The target is a protein from Atribacterota that contains a PadR-type N-terminal domain, a fold found in transcription regulators. Its binding site spans helices, strands and loops, mixing tyrosines and aliphatic side chains with several arginines.

Target sequence: MTNTVQNFPSGRPGVQRILEPILLLFLTEKPSYGYELLERIRNVIPGWEEPDVGALYRFLRRLEKEQLLISNWSVEKIGPARRVYHITECGKKYLQLWMERLEKNRQLIDSILDHYKKIDISKTPKN

Starting design, an 85-residue helical minibinder: MSKEEIKKLLIKAVEEILDLIEKGDLSDDQLAALFDLAGEIFAEMDEVTEGDEDDPYYKKMEKLLKEVAKEVRKKKKELKKKAKQ

Modelled complex:
Amino acid sequence: MTNTVQNFPSGRPGVQRILEPILLLFLTEKPSYGYELLERIRNVIPGWEEPDVGALYRFLRRLEKEQLLISNWSVEKIGPARRVYHITECGKKYLQLWMERLEKNRQLIDSILDHYKKIDISKTPKN
Amino acid sequence: MSKEEIKKLLIKAVEEILDLIEKGDLSDDQLAALFDLAGEIFAEMDEVTEGDEDDPYYKKMEKLLKEVAKEVRKKKKELKKKAKQ
Repeated sequence: MTNTVQNFPSGRPGVQRILEPILLLFLTEKPSYGYELLERIRNVIPGWEEPDVGALYRFLRRLEKEQLLISNWSVEKIGPARRVYHITECGKKYLQLWMERLEKNRQLIDSILDHYKKIDISKTPKN
Repeated sequence: MSKEEIKKLLIKAVEEILDLIEKGDLSDDQLAALFDLAGEIFAEMDEVTEGDEDDPYYKKMEKLLKEVAKEVRKKKKELKKKAKQ
């Protein structure tokens, strides 16, 4: 078991930090090239302003160093050699922990929004 | 090789990639492969600078990578247009 659980993001709004579980989620479906992962992010997560391309490759390298994913060069019959990323069993476990945290955050957000919907702002005190 | 010499080589490599994308007649797969290469070189710059985003070479590389991404999207759109004609 890696120690990545103890390094979960805390306190900082992490649009770039959510990129890690998204990459692992996509790699759970199939091994992929970096460009393919970038395209999937753009198509699946609307409203994510300007994908940070640098962050993509920075996170892929970090995840590989932490053994949450691995890569190898793929030489296709036609076309250039490209690096293919694969999620590891440790990566799947890390992804599970991330998904559990996201679910807790979703429940908190839902509670806040539900409370807001019950408040009639037009009737609150005016200064 | 010093860290500064490495940083300069990484910059030059991405500049050459950008030039090839801008001037070359590249396939969709070649464009994607060059994009990946530029991104991997950025990751190398991040390591050499130890993640110091204030490093002037880091900042220049970020800008170059954004230009690469923009040019790849442009070229892929052009390829898609030609395929429909």

All structures and binding outcomes here are computed predictions rather than measurements. Every mutation is made in the binder, on the current lead.

## Design 1

Assuming the binder acquires Glu40Asp + Glu44Asp, the complex is predicted to be more stable. The shorter acids on helix 2 retain their salt bridges, Asp40 with target Arg83 and Asp44 with target Arg61. Asp40 also trades packing against Arg83 for a backbone hydrogen bond to Arg61. Both mutations are carried forward.

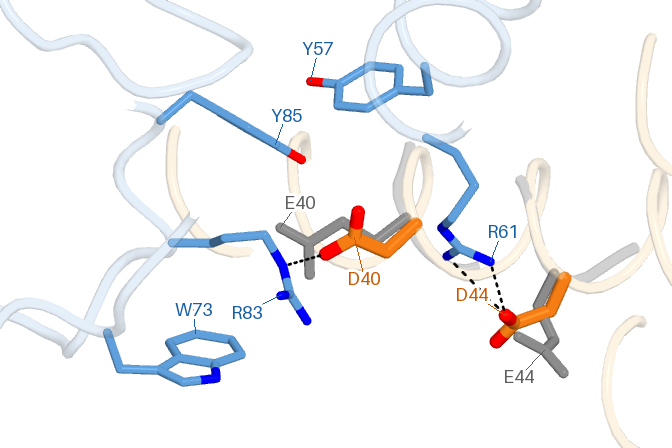
Glu40Asp + Glu44Asp near target Arg61 and Arg83, with old side chains gray, new ones orange and target residues blue. In every panel, a dashed line is a polar contact in that particular model; the discussion ignores those that don't recur across predictions.

## Design 2

The Phe35Asn + Leu65Asn variant is predicted to associate far less readily than the current lead. Binder Phe35 had rested against target Tyr35, Leu38, Val53 and Tyr57, and binder Leu65 against Val53. No reliable pose emerges, plausibly because small polar amides cover this hydrophobic patch poorly.

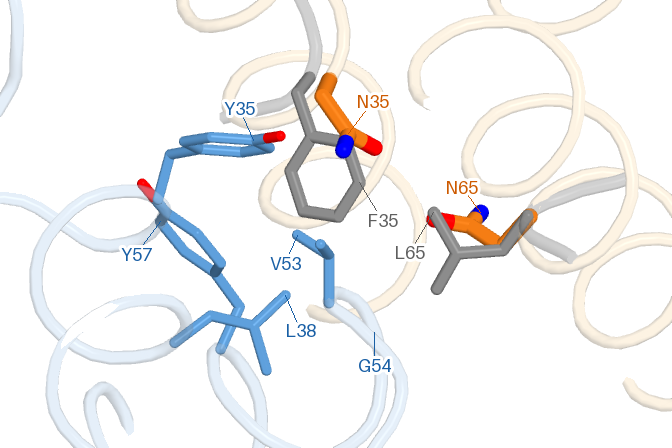
Phe35Asn + Leu65Asn with target Tyr35, Leu38, Val53 and Tyr57.

## Design 3

Consider Asp46Ser + Glu53Pro, which greatly impairs predicted binding. Asp46 had lain against target Arg58, while binder Glu53, in a loop, had no stable contact. The model cannot place the variant with confidence. Proline may distort the loop, but either mutation could be responsible.

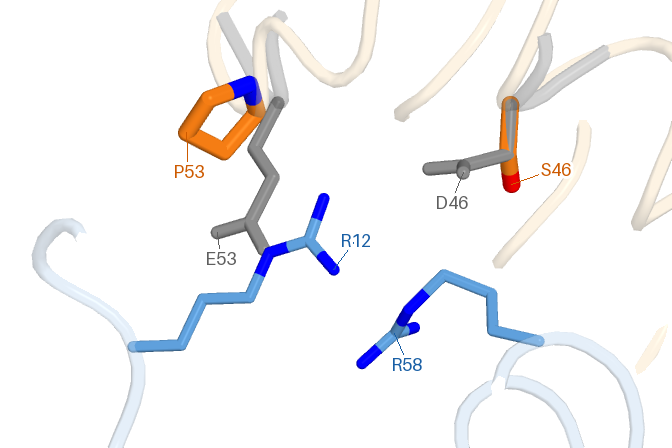
Asp46Ser + Glu53Pro, overlaid on the earlier pose, with target Arg12 and Arg58.

## Design 4

Compared with the current lead, Asp36Pro + Asp44Trp produces much looser predicted binding and no dependable pose. Asp36 had hydrogen-bonded to target Tyr57 and the backbone of target Tyr35, and Asp44 had paired with target Arg61. Neither replacement is acidic, and proline may also disrupt helix 2.

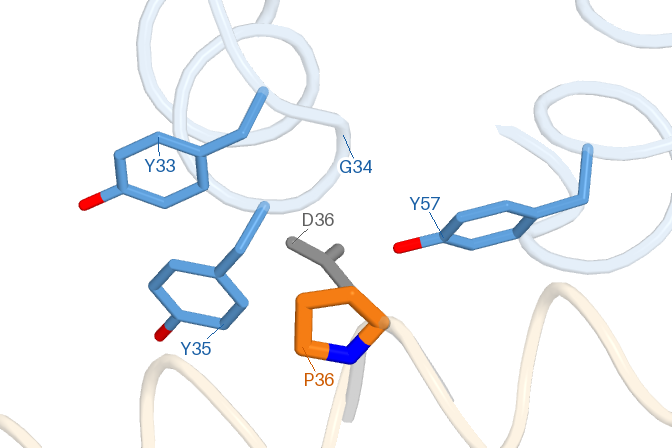
Asp36Pro, overlaid on the earlier pose, with target Tyr35 and Tyr57.

## Design 5

The Ala32Val + Glu62Asp variant is expected to bind more strongly. Alanine touched target Tyr35, whereas the larger valine also reaches target Tyr33. On helix 3, Asp62 now lies near the like-charged target Asp52, so the added hydrophobic packing is the likelier, though unproven, benefit. Both mutations join the current lead.

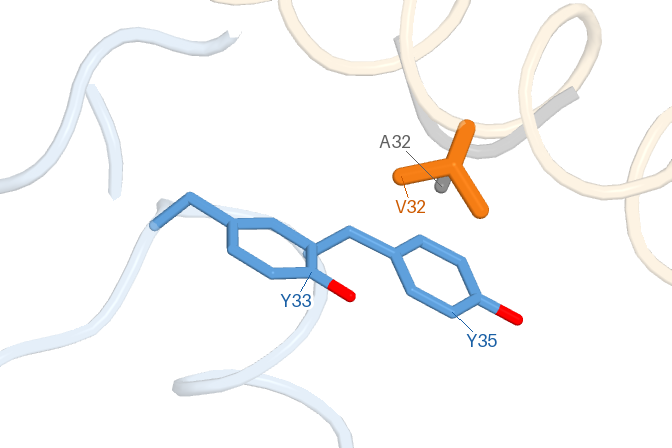
Ala32Val with target Tyr33 and Tyr35.

## Design 6

With Glu47Pro + Asp62Lys, the modelled complex becomes far less stable. Proline forfeits the salt bridges from Glu47 to target Arg61 and Lys65, and may strain helix 2. Lys62 removes a like-charge pairing but only grazes target Asp52, apparently offering little compensation.

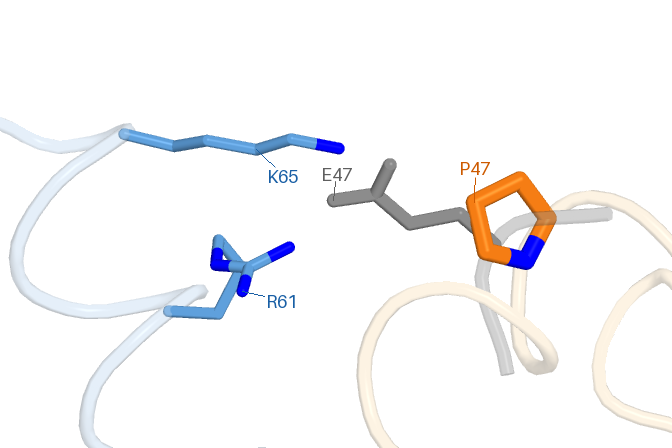
Glu47Pro with target Arg61 and Lys65.

## Design 7

The Asp46Tyr + Arg73Glu variant associates about as readily as the current lead in the model. Tyrosine lies against target Arg58, as aspartate did. Glu73, on helix 3, removes a positive charge near target Arg42 but scarcely contacts it. Neither mutation is kept.

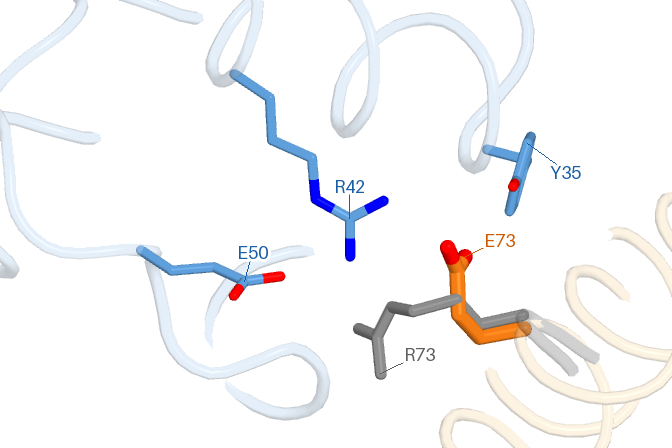
Arg73Glu with target Tyr35 and Arg42.

## Design 8

Gln30Glu + Leu65Phe leaves predicted binding essentially unchanged. Binder residue 30 only brushes target Pro80 in either form. Phe65 extends leucine's contact with target Val53 to Gly54 and Tyr57, but the broader packing brings no evident advantage, and the current lead stands.

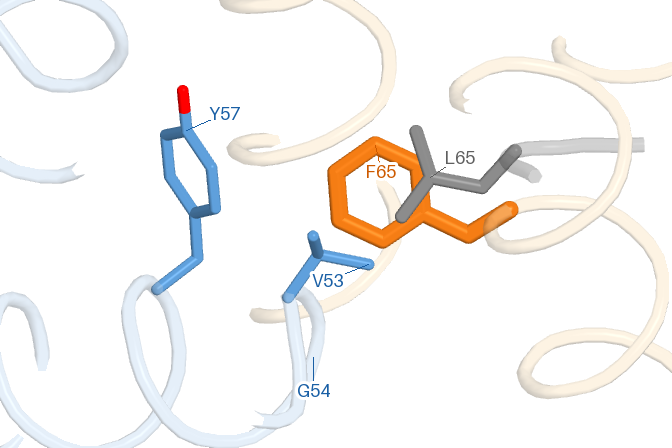
Leu65Phe with target Val53, Gly54 and Tyr57.

## Design 9

Relative to the current lead, Glu53Met + Arg73Glu gives roughly equivalent predicted binding. Binder residue 53 remains marginal to target Arg58. This time Glu73 replaces the like-charge pairing with a salt bridge to target Arg42 and hydrogen-bonds to target Tyr35. These favorable-looking contacts leave the flat result unexplained, and the pair is set aside.

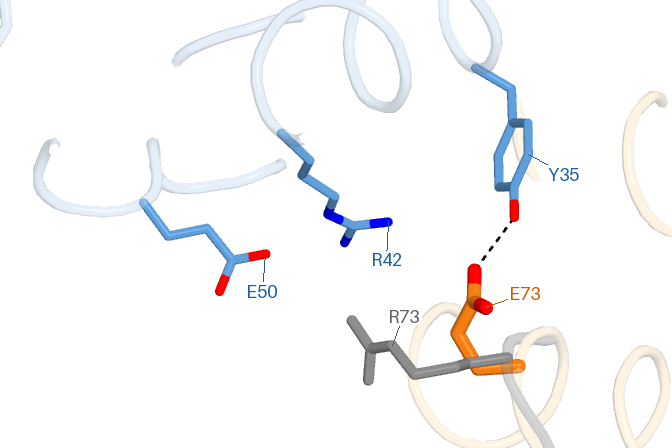
Arg73Glu with target Tyr35, Arg42 and Glu50.

## Design 10

The Asp36Asn + Ala43Asp variant is expected to bind far less strongly, and its placement is uncertain. Asparagine resembles aspartate in shape but lacks its charge, which may weaken the hydrogen bonds to target Tyr35 and Tyr57. Alternatively, Asp43 may fit poorly where alanine sat against target Arg61.

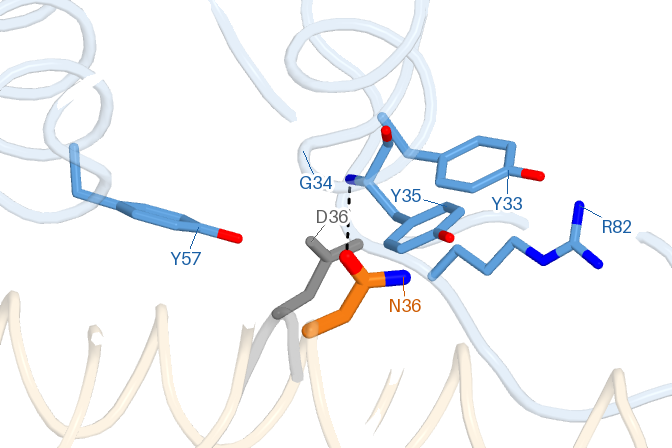
Asp36Asn with target Tyr35, Tyr57 and Arg82.

## Design 11

If the binder acquires Gln30Ile + Asp46Tyr, the complex is predicted to be about as stable as before. Isoleucine settles against target Pro80, which glutamine hardly reached, and Tyr46 again preserves contact with target Arg58. Position 46 thus seems not to require a charge. Neither mutation is adopted.

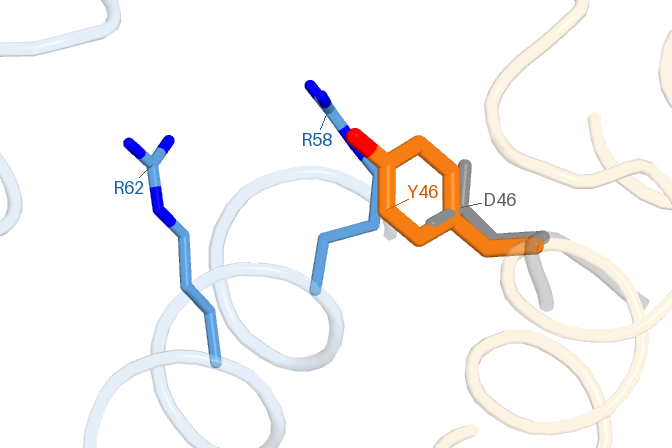
Asp46Tyr with target Arg58 and Arg62.

## Design 12

The Asp40Glu + Asp46Gln variant is computed to associate much less readily. Glu40 keeps its salt bridge to target Arg83, adds one to Arg61 and reaches target Tyr57 and Tyr85, while Gln46 still meets target Arg58. However, binder Glu47 loses its packing on Arg61 and its salt bridge to target Lys65. The longer acid may disturb this network, although the contacts hardly explain so large a decline.

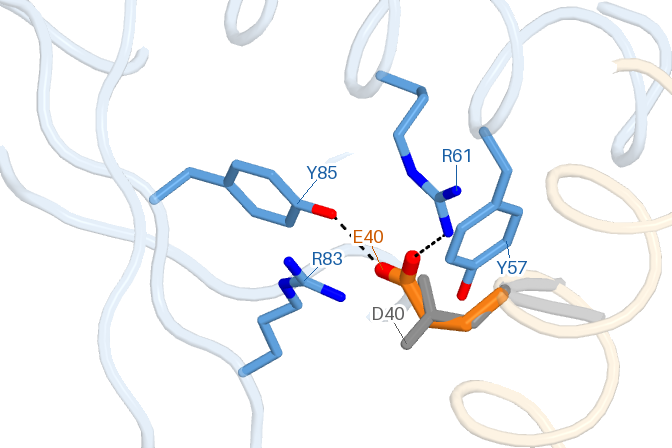
Asp40Glu with target Tyr57, Arg61, Arg83 and Tyr85.

## Design 13

Turning to Asp44Leu + Asp46Ile, predicted binding suffers severely. Leu44 cannot maintain the salt bridge to target Arg61, although Ile46 touches both target Arg58 and Arg61. Binder Glu47 again parts from target Lys65. New contacts form elsewhere, but hydrophobic side chains seem poor substitutes for acids along this basic surface.

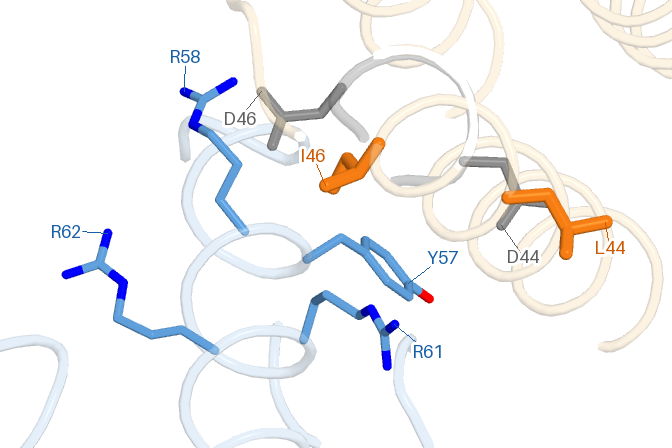
Asp44Leu + Asp46Ile with target Arg58 and Arg61.

## Design 14

Against the current lead, Glu47Gln + Leu65Phe yields comparable predicted binding and is not retained. Gln47 exchanges salt bridges with target Arg61 and Lys65 for a hydrogen bond to Arg61, while Phe65 again spreads from target Val53 to Gly54 and Tyr57. Since Phe65 also appeared neutral earlier, the charge at position 47 may be dispensable if polar contact remains.

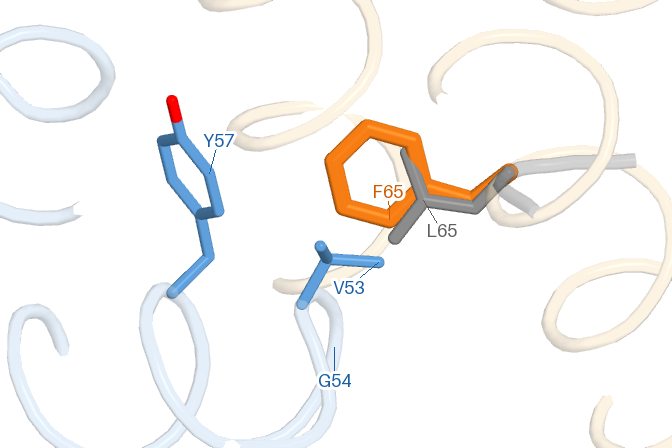
Leu65Phe with target Val53, Gly54 and Tyr57.

## Design 15

The Asp36Glu + Phe42Arg variant probably binds far less strongly, as the model finds no convincing pose. Glutamate keeps the charge but may overshoot aspartate's partners, target Tyr35 and Tyr57. Arginine also puts a positive charge near an already basic surface, where binder Phe42 covered target Gly54.

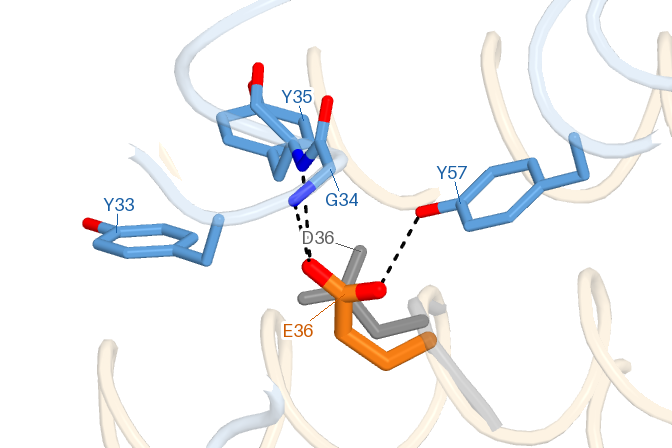
Asp36Glu with target Gly34, Tyr35 and Tyr57.

## Design 16

Given Asp36Trp + Phe42Tyr, the predicted complex is much less stable and has no well-defined arrangement. Tyrosine adds only a hydroxyl to the ring that faced target Gly54. The bulky tryptophan is the stronger suspect, since it is unlikely to reproduce aspartate's hydrogen bonds to target Tyr35 and Tyr57.

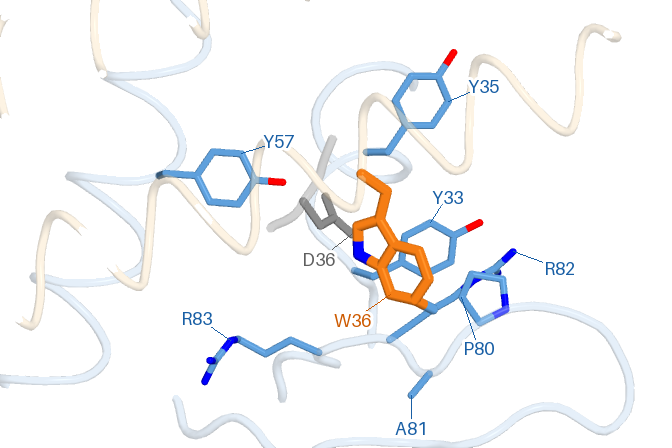
Asp36Trp with target Tyr35, Tyr57 and Arg82.

## Design 17

The Asp36Tyr + Asp62Tyr variant is modelled as associating far less readily, without a trustworthy pose. Tyr62 removes the negative charge near target Asp52, but Tyr36 puts a large ring where a compact carboxylate bonded to target Tyr35 and Tyr57. The latter more plausibly accounts for the decline.

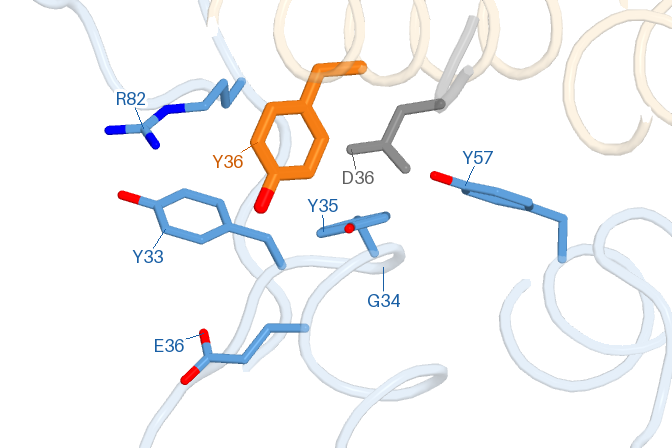
Asp36Tyr with target Gly34, Tyr35 and Tyr57.

## What the predictions favor

The best design overall is design 5, which carries Ala32Val + Glu40Asp + Glu44Asp + Glu62Asp and has a confidently modelled interface.

Final sequence: MSKEEIKKLLIKAVEEILDLIEKGDLSDDQLVALFDLAGDIFADMDEVTEGDEDDPYYKKMDKLLKEVAKEVRKKKKELKKKAKQ

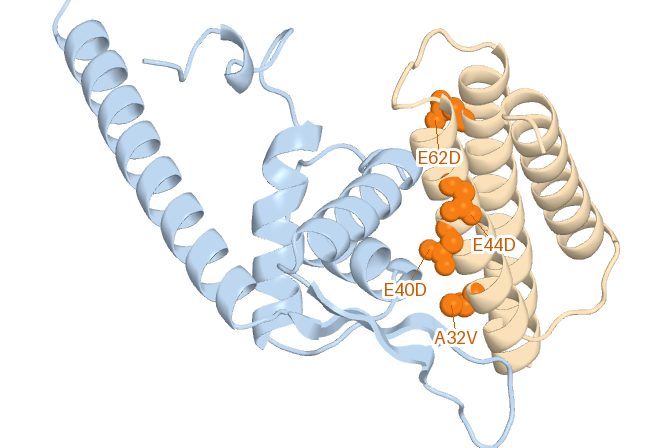
The final complex, with the target pale blue, the binder pale orange and side chains that differ from the start as orange spheres.

The predictions favor a binder whose helix 2 combines hydrophobic packing with precisely placed acids. Binder Val32 covers target Tyr33 and Tyr35, while binder Phe35 and leucine or phenylalanine at position 65 cover the patch around target Val53. Aspartate is preferred at position 36, bonded to target Tyr57 and the Tyr35 backbone. Every design replacing it fares far worse, though each also carries another mutation.

Along the basic surface, the model favors short acids at binder positions 40 and 44, facing target Arg83 and Arg61, and glutamate or glutamine at 47. Binder positions 30 and 73 tolerate change without evident gain, and 46 accepts tyrosine. Prolines in helix 2, polar residues over the hydrophobic patch and loss of the acid at 36 or 44 are best avoided, and additional contacts alone do not ensure tighter predicted binding.